Designing a minibinder against a Bacteroidales superoxide dismutase

The target was a protein from Bacteroidales annotated as a superoxide dismutase, and the sequence used may represent a single domain of it.

Target sequence: MKFLATEQEIARADWTNKQSVLEAEARLVYTLYSEGTIREIYFTEEHDAILILETQSKEECLQILSTFPLVRGKLIRFDVKELLPYTGFQRLFKDHSTED

The site centred on a target helix carrying Q19, L22, E23, A26, R27, V29 and Y30. Beside it lay a loop running from R12 to N17, which included W15, and a stretch of strands and turn that presented E7, E9, I41, F43, E46, H47 and D48.

The starting binder had 65 residues and met this site with two helices.

Starting sequence: NAERRRRYRRLRRQAESMLRDIEDFAARHGGSDDPEDRFILFNYERTFFKLLRKLAAVAAEIAAS

In silico complex, binder last:
Amino acid sequence: MKFLATEQEIARADWTNKQSVLEAEARLVYTLYSEGTIREIYFTEEHDAILILETQSKEECLQILSTFPLVRGKLIRFDVKELLPYTGFQRLFKDHSTED
Amino acid sequence: NAERRRRYRRLRRQAESMLRDIEDFAARHGGSDDPEDRFILFNYERTFFKLLRKLAAVAAEIAAS
Repeated sequence: MKFLATEQEIARADWTNKQSVLEAEARLVYTLYSEGTIREIYFTEEHDAILILETQSKEECLQILSTFPLVRGKLIRFDVKELLPYTGFQRLFKDHSTED
Repeated sequence: NAERRRRYRRLRRQAESMLRDIEDFAARHGGSDDPEDRFILFNYERTFFKLLRKLAAVAAEIAAS
């Protein structure tokens, strides 16, 4: 199953002396990317992180994200949405009924 | 208005702390081609830019008051 995780601001987050947290976050993200759990990583022009994850369930995705040092430290949170396959191309081929 | 100036100073201190952390990391890992080090630096830079955007927004609020 694929998930879109979008970084969300926490209004009272304090970024003072967070070197170890930021380094630990990057190491975890690198590990998850190398394993294929994180498929894609982007930043928006506002510098918010966008992650595409592949996990077996939403519960697994939320559990993995909950282990992120920045999430544990209450510096950020993630909004999580399941991504479903695009089905619009099927209507072009007329070979199969689409399920609504 | 005093509250906005306190918020500005607090954000500035956070940004300065982040910049020192970036400089310290670069001093230890400058010239590294290790992908892990590049991810670490990237994470620092994105956080620093978010702090700078917040700082600029508060400065604009102070100037408009």

All structures and effects described here were computed, and none was measured. Each trial made one or two changes to the running best and was compared with it. Changes always refer to binder residues.

Trial 1. S17T/I40Q altered both binder helices. S17, on the first, only grazed target T16 and N17, while I40, on the second, lay against target E23, A26 and R27. Predicted affinity for S17T/I40Q was severely compromised, and the starting design remained the running best. The variant could not be placed on the target with confidence. A polar glutamine may have been a poor cover for target A26 and the hydrocarbon stems of its neighbours, but the two changes could not be separated here.

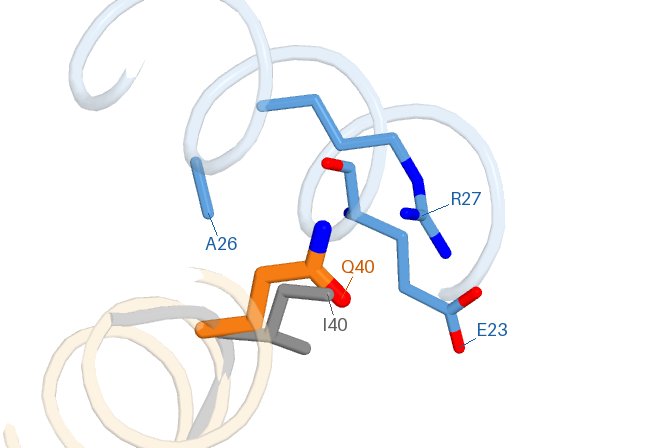
I40Q, with the variant laid onto the earlier design's pose, beside target E23, A26 and R27; in the close-ups the old side chain is gray, the new one orange and the target's residues blue. Throughout, dashed lines are the polar contacts of just the one model drawn; the text goes by what most predictions agree on, which may be fewer bonds.

Trial 2. T47I replaced a threonine on the second helix that rested against target W15. The prediction was that T47I improved binding, and it was carried forward into the running best. Isoleucine kept the W15 contact, while binder K54 stopped packing against target E9. Both threonine and isoleucine branch close to the backbone, but isoleucine has an ethyl group in place of the hydroxyl, which probably made it a better partner for the broad tryptophan ring.

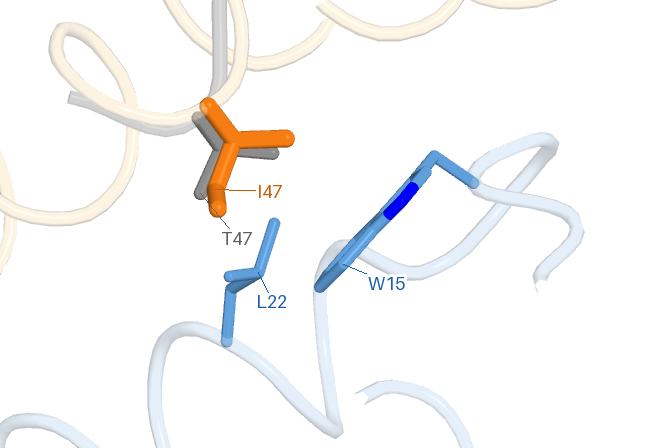
T47I with target W15 and L22.

Trial 3. Q14K changed a first-helix glutamine that touched target D14 and W15 and hydrogen-bonded to the W15 backbone. With Q14K, predicted binding went down sharply, and the change was discarded. No reliable pose emerged. A lysine beside an aspartate looks attractive on charge alone, but the likely need here was the glutamine amide, which can both donate and accept hydrogen bonds at the exposed backbone of a loop.

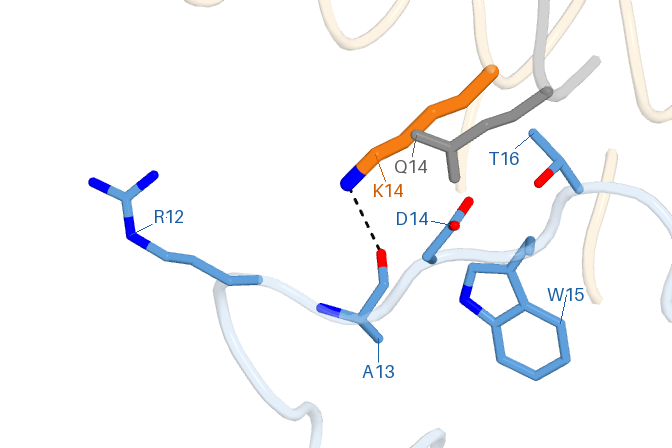
Q14K with the target loop residues R12, A13, D14, W15 and T16.

Trial 4. K50F/K54F put aromatic rings in place of two second-helix lysines. K50 formed salt bridges with target E7, E9 and D48 and packed against E9 and H47, and K54 also paired with E9. Modelled affinity for K50F/K54F was heavily compromised, so the running best stood. The complex no longer had a dependable predicted arrangement. Phenylalanine cannot pair with a carboxylate, and this acidic patch had probably lost the charges that complemented it, although the share of each lysine was unknown.

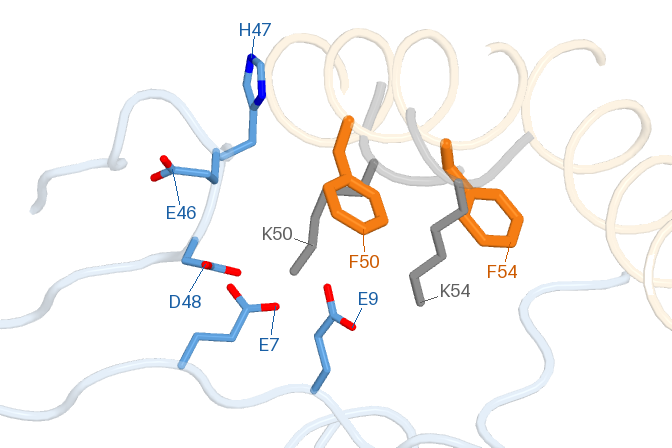
K50F/K54F, laid onto the earlier design's pose, with target E7, E9, E46, H47 and D48.

Trial 5. R46D reversed a charge on the second helix. The arginine made a salt bridge with target E7, lay against F43 and H47, and hydrogen-bonded to the H47 backbone. R46D was predicted to impair binding greatly and was not kept. There was no trustworthy pose to inspect. Aspartate was presumably too short to reach the same partners, and it brought a negative charge to a region already holding target E7 and D48.

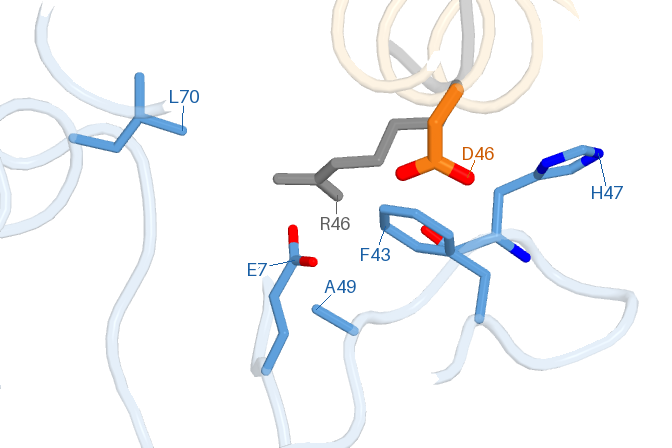
R46D with target E7, F43, H47, A49 and L70.

Trial 6. E36F/K54F changed residues far apart along the second helix. E36 packed against target R27 and Y30 and made a salt bridge with R27, while K54 made one with target E9. For this pair, computed binding dropped steeply, and neither change was retained. The binder's position became uncertain. Giving up an ion pair at each end of the interface was a plausible cause. K54F had also been present in trial 4, but again with a companion, so its own effect stayed unresolved.

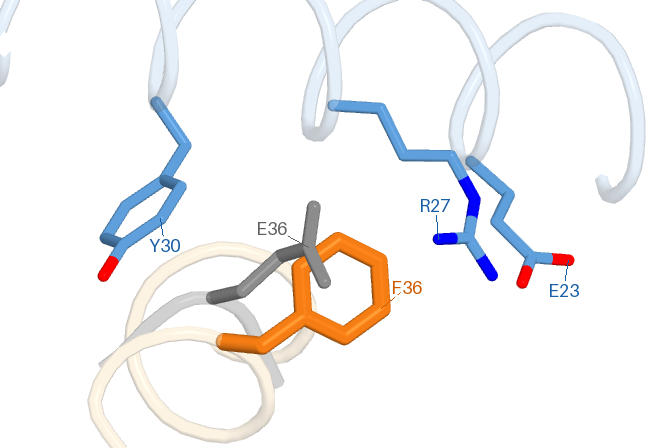
E36F with target E23, R27 and Y30.

Trial 7. Q14I/E36N replaced the glutamine bonded to the target W15 backbone and the glutamate paired with target R27. Predicted affinity fell a long way, leaving the running best unchanged. No convincing complex was modelled. Isoleucine has no side-chain group for hydrogen bonding and asparagine has no charge, so either change, or both, could have removed an anchor.

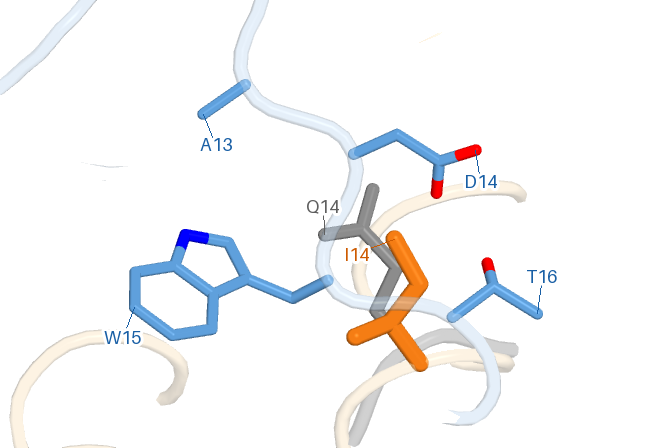
Q14I with target A13, D14, W15 and T16.

Trial 8. S17E/F49Y changed one residue on each helix. In the running best, S17 touched target T16 and hydrogen-bonded to the N17 backbone, and F49 lay against target H47. S17E/F49Y was predicted to improve binding greatly, and both changes joined the running best. The new side chains kept the same partners as the old. Elsewhere, binder N43 gained contact with target A26, and binder R10 came near the like-charged target R12. Glutamate may have been a stronger acceptor for the loop backbone, and tyrosine a more polar neighbour for histidine, but the contacts neither explained so large a gain nor showed which change supplied it.

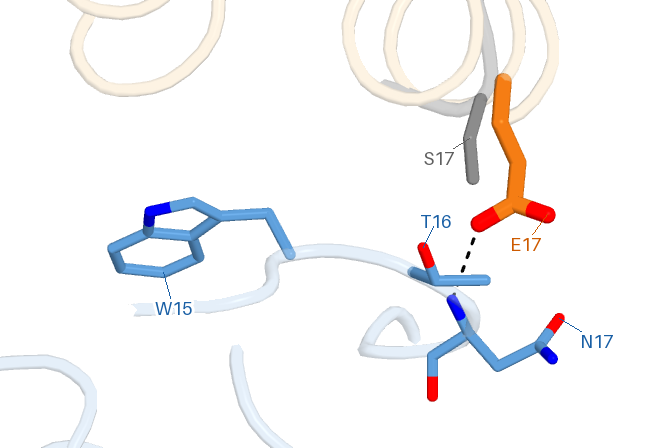
S17E with target W15, T16 and N17.

Trial 9. P35S replaced a proline near the start of the second helix that sat against target Y30. Predicted binding went down, and the proline was retained. Serine still touched Y30, but binder F39 moved away from target A26 and F43 toward Y30 and Y33, and binder N43 lost its contact with A26. The rigid, nonpolar proline ring probably both suited the tyrosine and helped hold this end of the helix in position.

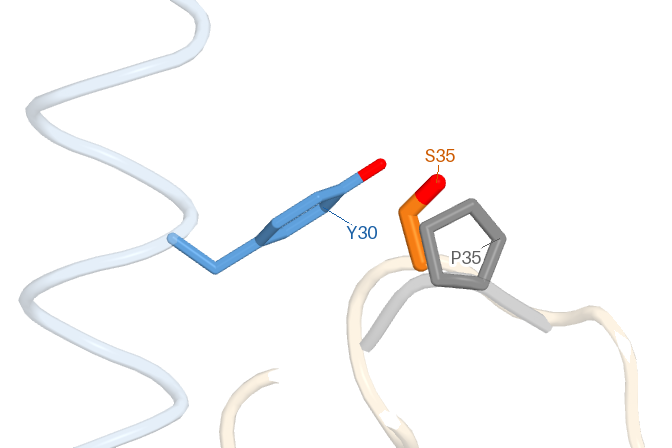
P35S with target Y30.

Trial 10. I40N changed only the isoleucine that lay across target E23, A26 and R27. Computed affinity for I40N was badly compromised, and the change was dropped. Asparagine still met E23 and A26 but no longer R27. Binder N43 lost both its hydrogen bond to the target L22 backbone and its contact with A26, and binder D21 stopped packing on target Q19. In keeping with I40Q in trial 1, this suggested that the spot needed a nonpolar side chain, despite the charged residues around it.

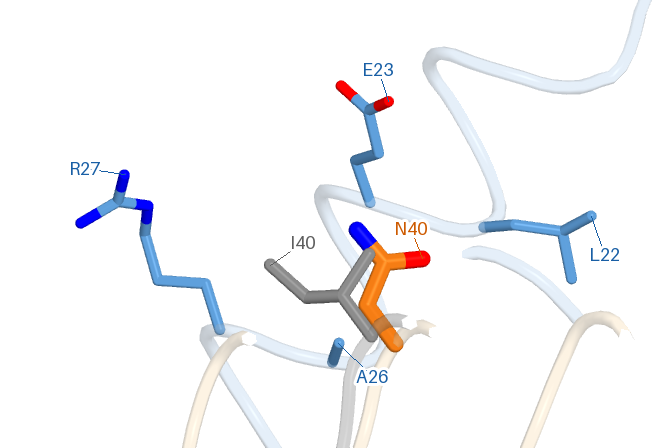
I40N with target L22, E23, A26 and R27.

Trial 11. E36D shortened by one carbon the acid that paired with target R27 and packed against R27 and Y30. E36D was expected to impair binding severely, so the glutamate stayed. Aspartate made only marginal contact with either residue, and the salt bridge disappeared. Binder F39 again slipped from target A26 and F43 toward Y30, and binder R28 lost its salt bridge with target E23. Because the charge was unchanged, the likely problem was reach. Of the side chains tried here, only glutamate offered both length and negative charge.

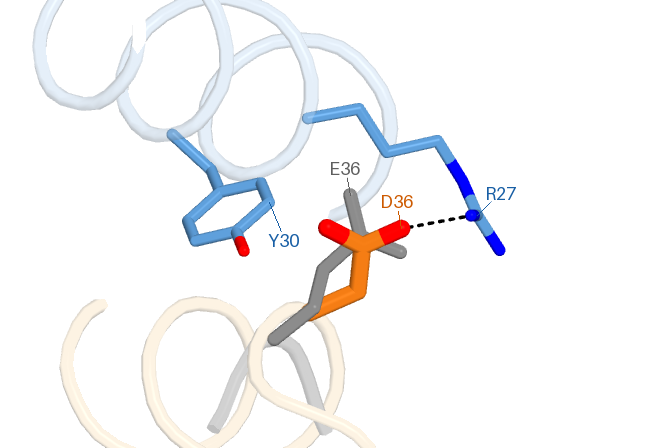
E36D with target R27 and Y30.

Trial 12. F25W/Y44F exchanged two aromatic residues. F25, on the first helix, touched target E23, while Y44, on the second, packed against target Q19, L22 and E23 and hydrogen-bonded to E23. With F25W/Y44F, predicted binding went up, and the pair entered the running best. W25 kept the E23 contact, whereas F44 touched only Q19 and L22. Binder I47 now reached target L22, and the salt bridge from binder R28 to E23 was lost. Better nonpolar packing around L22 may have outweighed the two lost polar bonds, though neither change was tested alone.

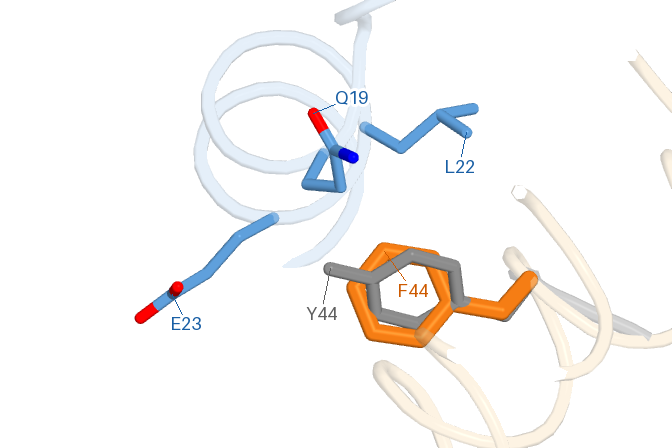
Y44F with target Q19, L22 and E23.

Trial 13. N43W/R46Q changed the middle of the second helix. N43 hydrogen-bonded to the target L22 backbone and touched A26, and R46 engaged target E7, F43 and H47. Modelled affinity for N43W/R46Q was strongly compromised, and the pair was set aside. The tryptophan spread over target E25, A26, V29, F43 and A49, but the backbone bond was gone, and binder F39 lost target I41 and F43. Q46 still touched F43 and hydrogen-bonded to H47, without a salt bridge to E7. Either that missing charge or crowding by the tryptophan could have been responsible.

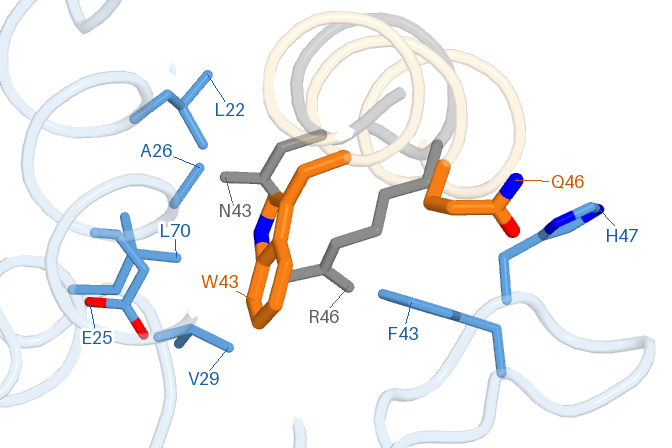
N43W/R46Q with target L22, E25, A26, V29, F43, H47 and L70.

Trial 14. F39L/N43W combined the same replacement of N43 with a change at F39, whose ring lay among target A26, V29, I41 and F43. The pair was predicted to weaken binding greatly and was not adopted. L39 touched only target Y30, while W43 covered E25, A26, V29 and F43. Binder Q14, I40 and K50 also lost packing against target D14, A26 and H47, respectively. Leucine probably could not fill the hydrophobic patch as the ring had, although the tryptophan may have contributed.

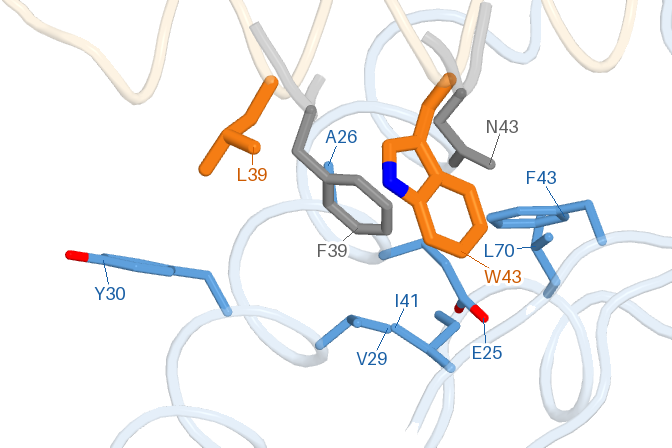
F39L/N43W with target E25, A26, V29, Y30, I41, F43 and L70.

Trial 15. D21V/N43W paired that tryptophan with a change to a first-helix aspartate that touched and hydrogen-bonded to target Q19. Predicted binding stayed about where it was, and the running best was not replaced. V21 kept the Q19 contact without the hydrogen bond. W43 touched target L22, E25, A26, V29 and F43, while binder F39 gave up I41 and F43 for Y30, and binder E3 gained a salt bridge with target R12. The tryptophan was thus tolerated in this setting, perhaps trading new packing for old. That pointed to R46Q and F39L as the likelier causes in trials 13 and 14, unless D21V was masking a cost here.

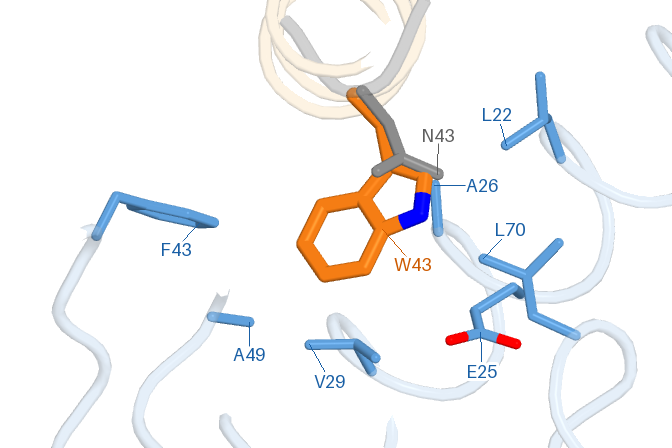
N43W with target L22, E25, A26, V29, F43, A49 and L70.

Trial 16. F39M/F42V replaced two second-helix phenylalanines. F39 occupied the patch formed by target A26, V29, I41 and F43, and F42 also leaned on F43. Predicted affinity for F39M/F42V was compromised, and both rings were kept. V42 still touched F43, but M39 met only V29 and Y30. Binder N43 also lost target A26, and binder K50 stopped packing against D48. Like leucine, methionine failed to reach I41 and F43, suggesting that shape mattered as well as hydrophobicity, although the smaller valine may have shared the blame.

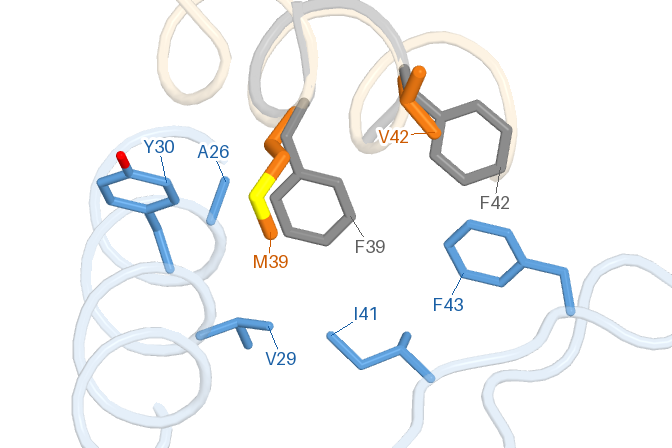
F39M/F42V with target A26, V29, Y30, I41 and F43.

Trial 17. F42W/R46L changed two binder residues that both lay against target F43, with R46 also bonding to E7 and the H47 backbone. The prediction was that F42W/R46L impaired binding severely, so the running best stood. The variant had no well-defined pose. Leucine, like aspartate and glutamine before it, could not form a salt bridge with E7, which offered a common explanation. A poor fit of the larger tryptophan could not be excluded.

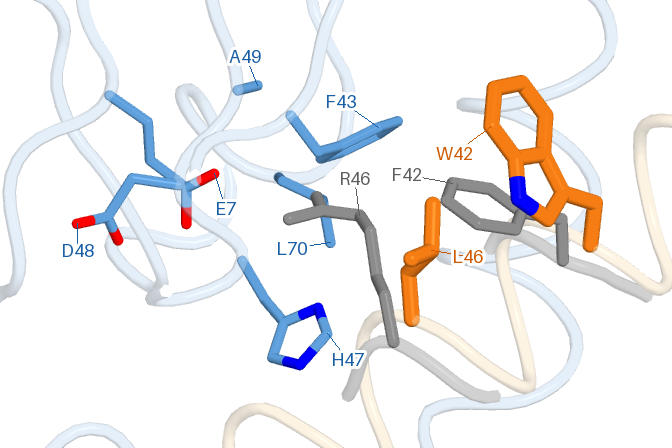
F42W/R46L with target E7, F43, H47, D48, A49 and L70.

The best design overall was the one from trial 12, carrying S17E/F25W/Y44F/T47I/F49Y. Its predicted binding was far better than that of the starting design, and its interface was modelled with confidence.

Final sequence: NAERRRRYRRLRRQAEEMLRDIEDWAARHGGSDDPEDRFILFNFERIFYKLLRKLAAVAAEIAAS

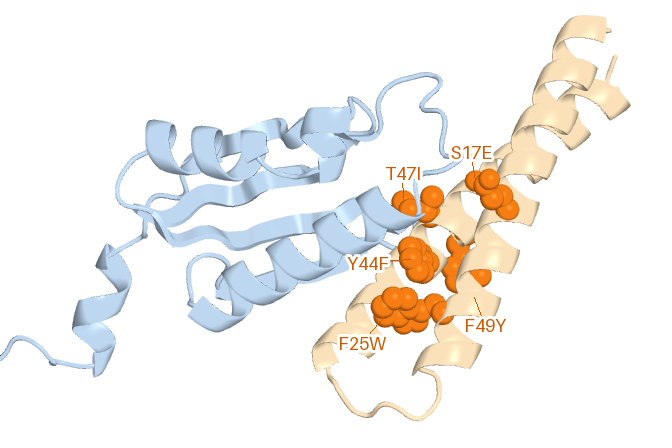
The whole final complex, with the target in pale blue, the binder in pale orange and the side chains that differ from the start as orange spheres.

Taken together, the predictions favored a nonpolar centre on the binder's second helix. Single changes supported isoleucine at 47 against target W15, isoleucine at 40 over target A26, and proline at 35 against target Y30. Paired changes suggested keeping phenylalanine at 39 for the V29, I41 and F43 patch, and perhaps at 42 beside it.

Around that centre, the predictions favored polar side chains of the right length and charge: Q14 for the target W15 backbone, E36 for target R27, and R46 for target E7 and H47. The lysines at 50 and 54 suited the acidic patch of target E9 and D48, though they were never changed singly. E17 with Y49, and W25 with F44, were favored as pairs.

The changes to avoid, by these predictions, were polar residues at 40, a shorter acid at 36, replacing the amide at 14, smaller side chains at 39, and removing positive charge opposite the target's acidic strands. Extra bulk at 43 touched more of the target but brought no predicted gain in any combination tried.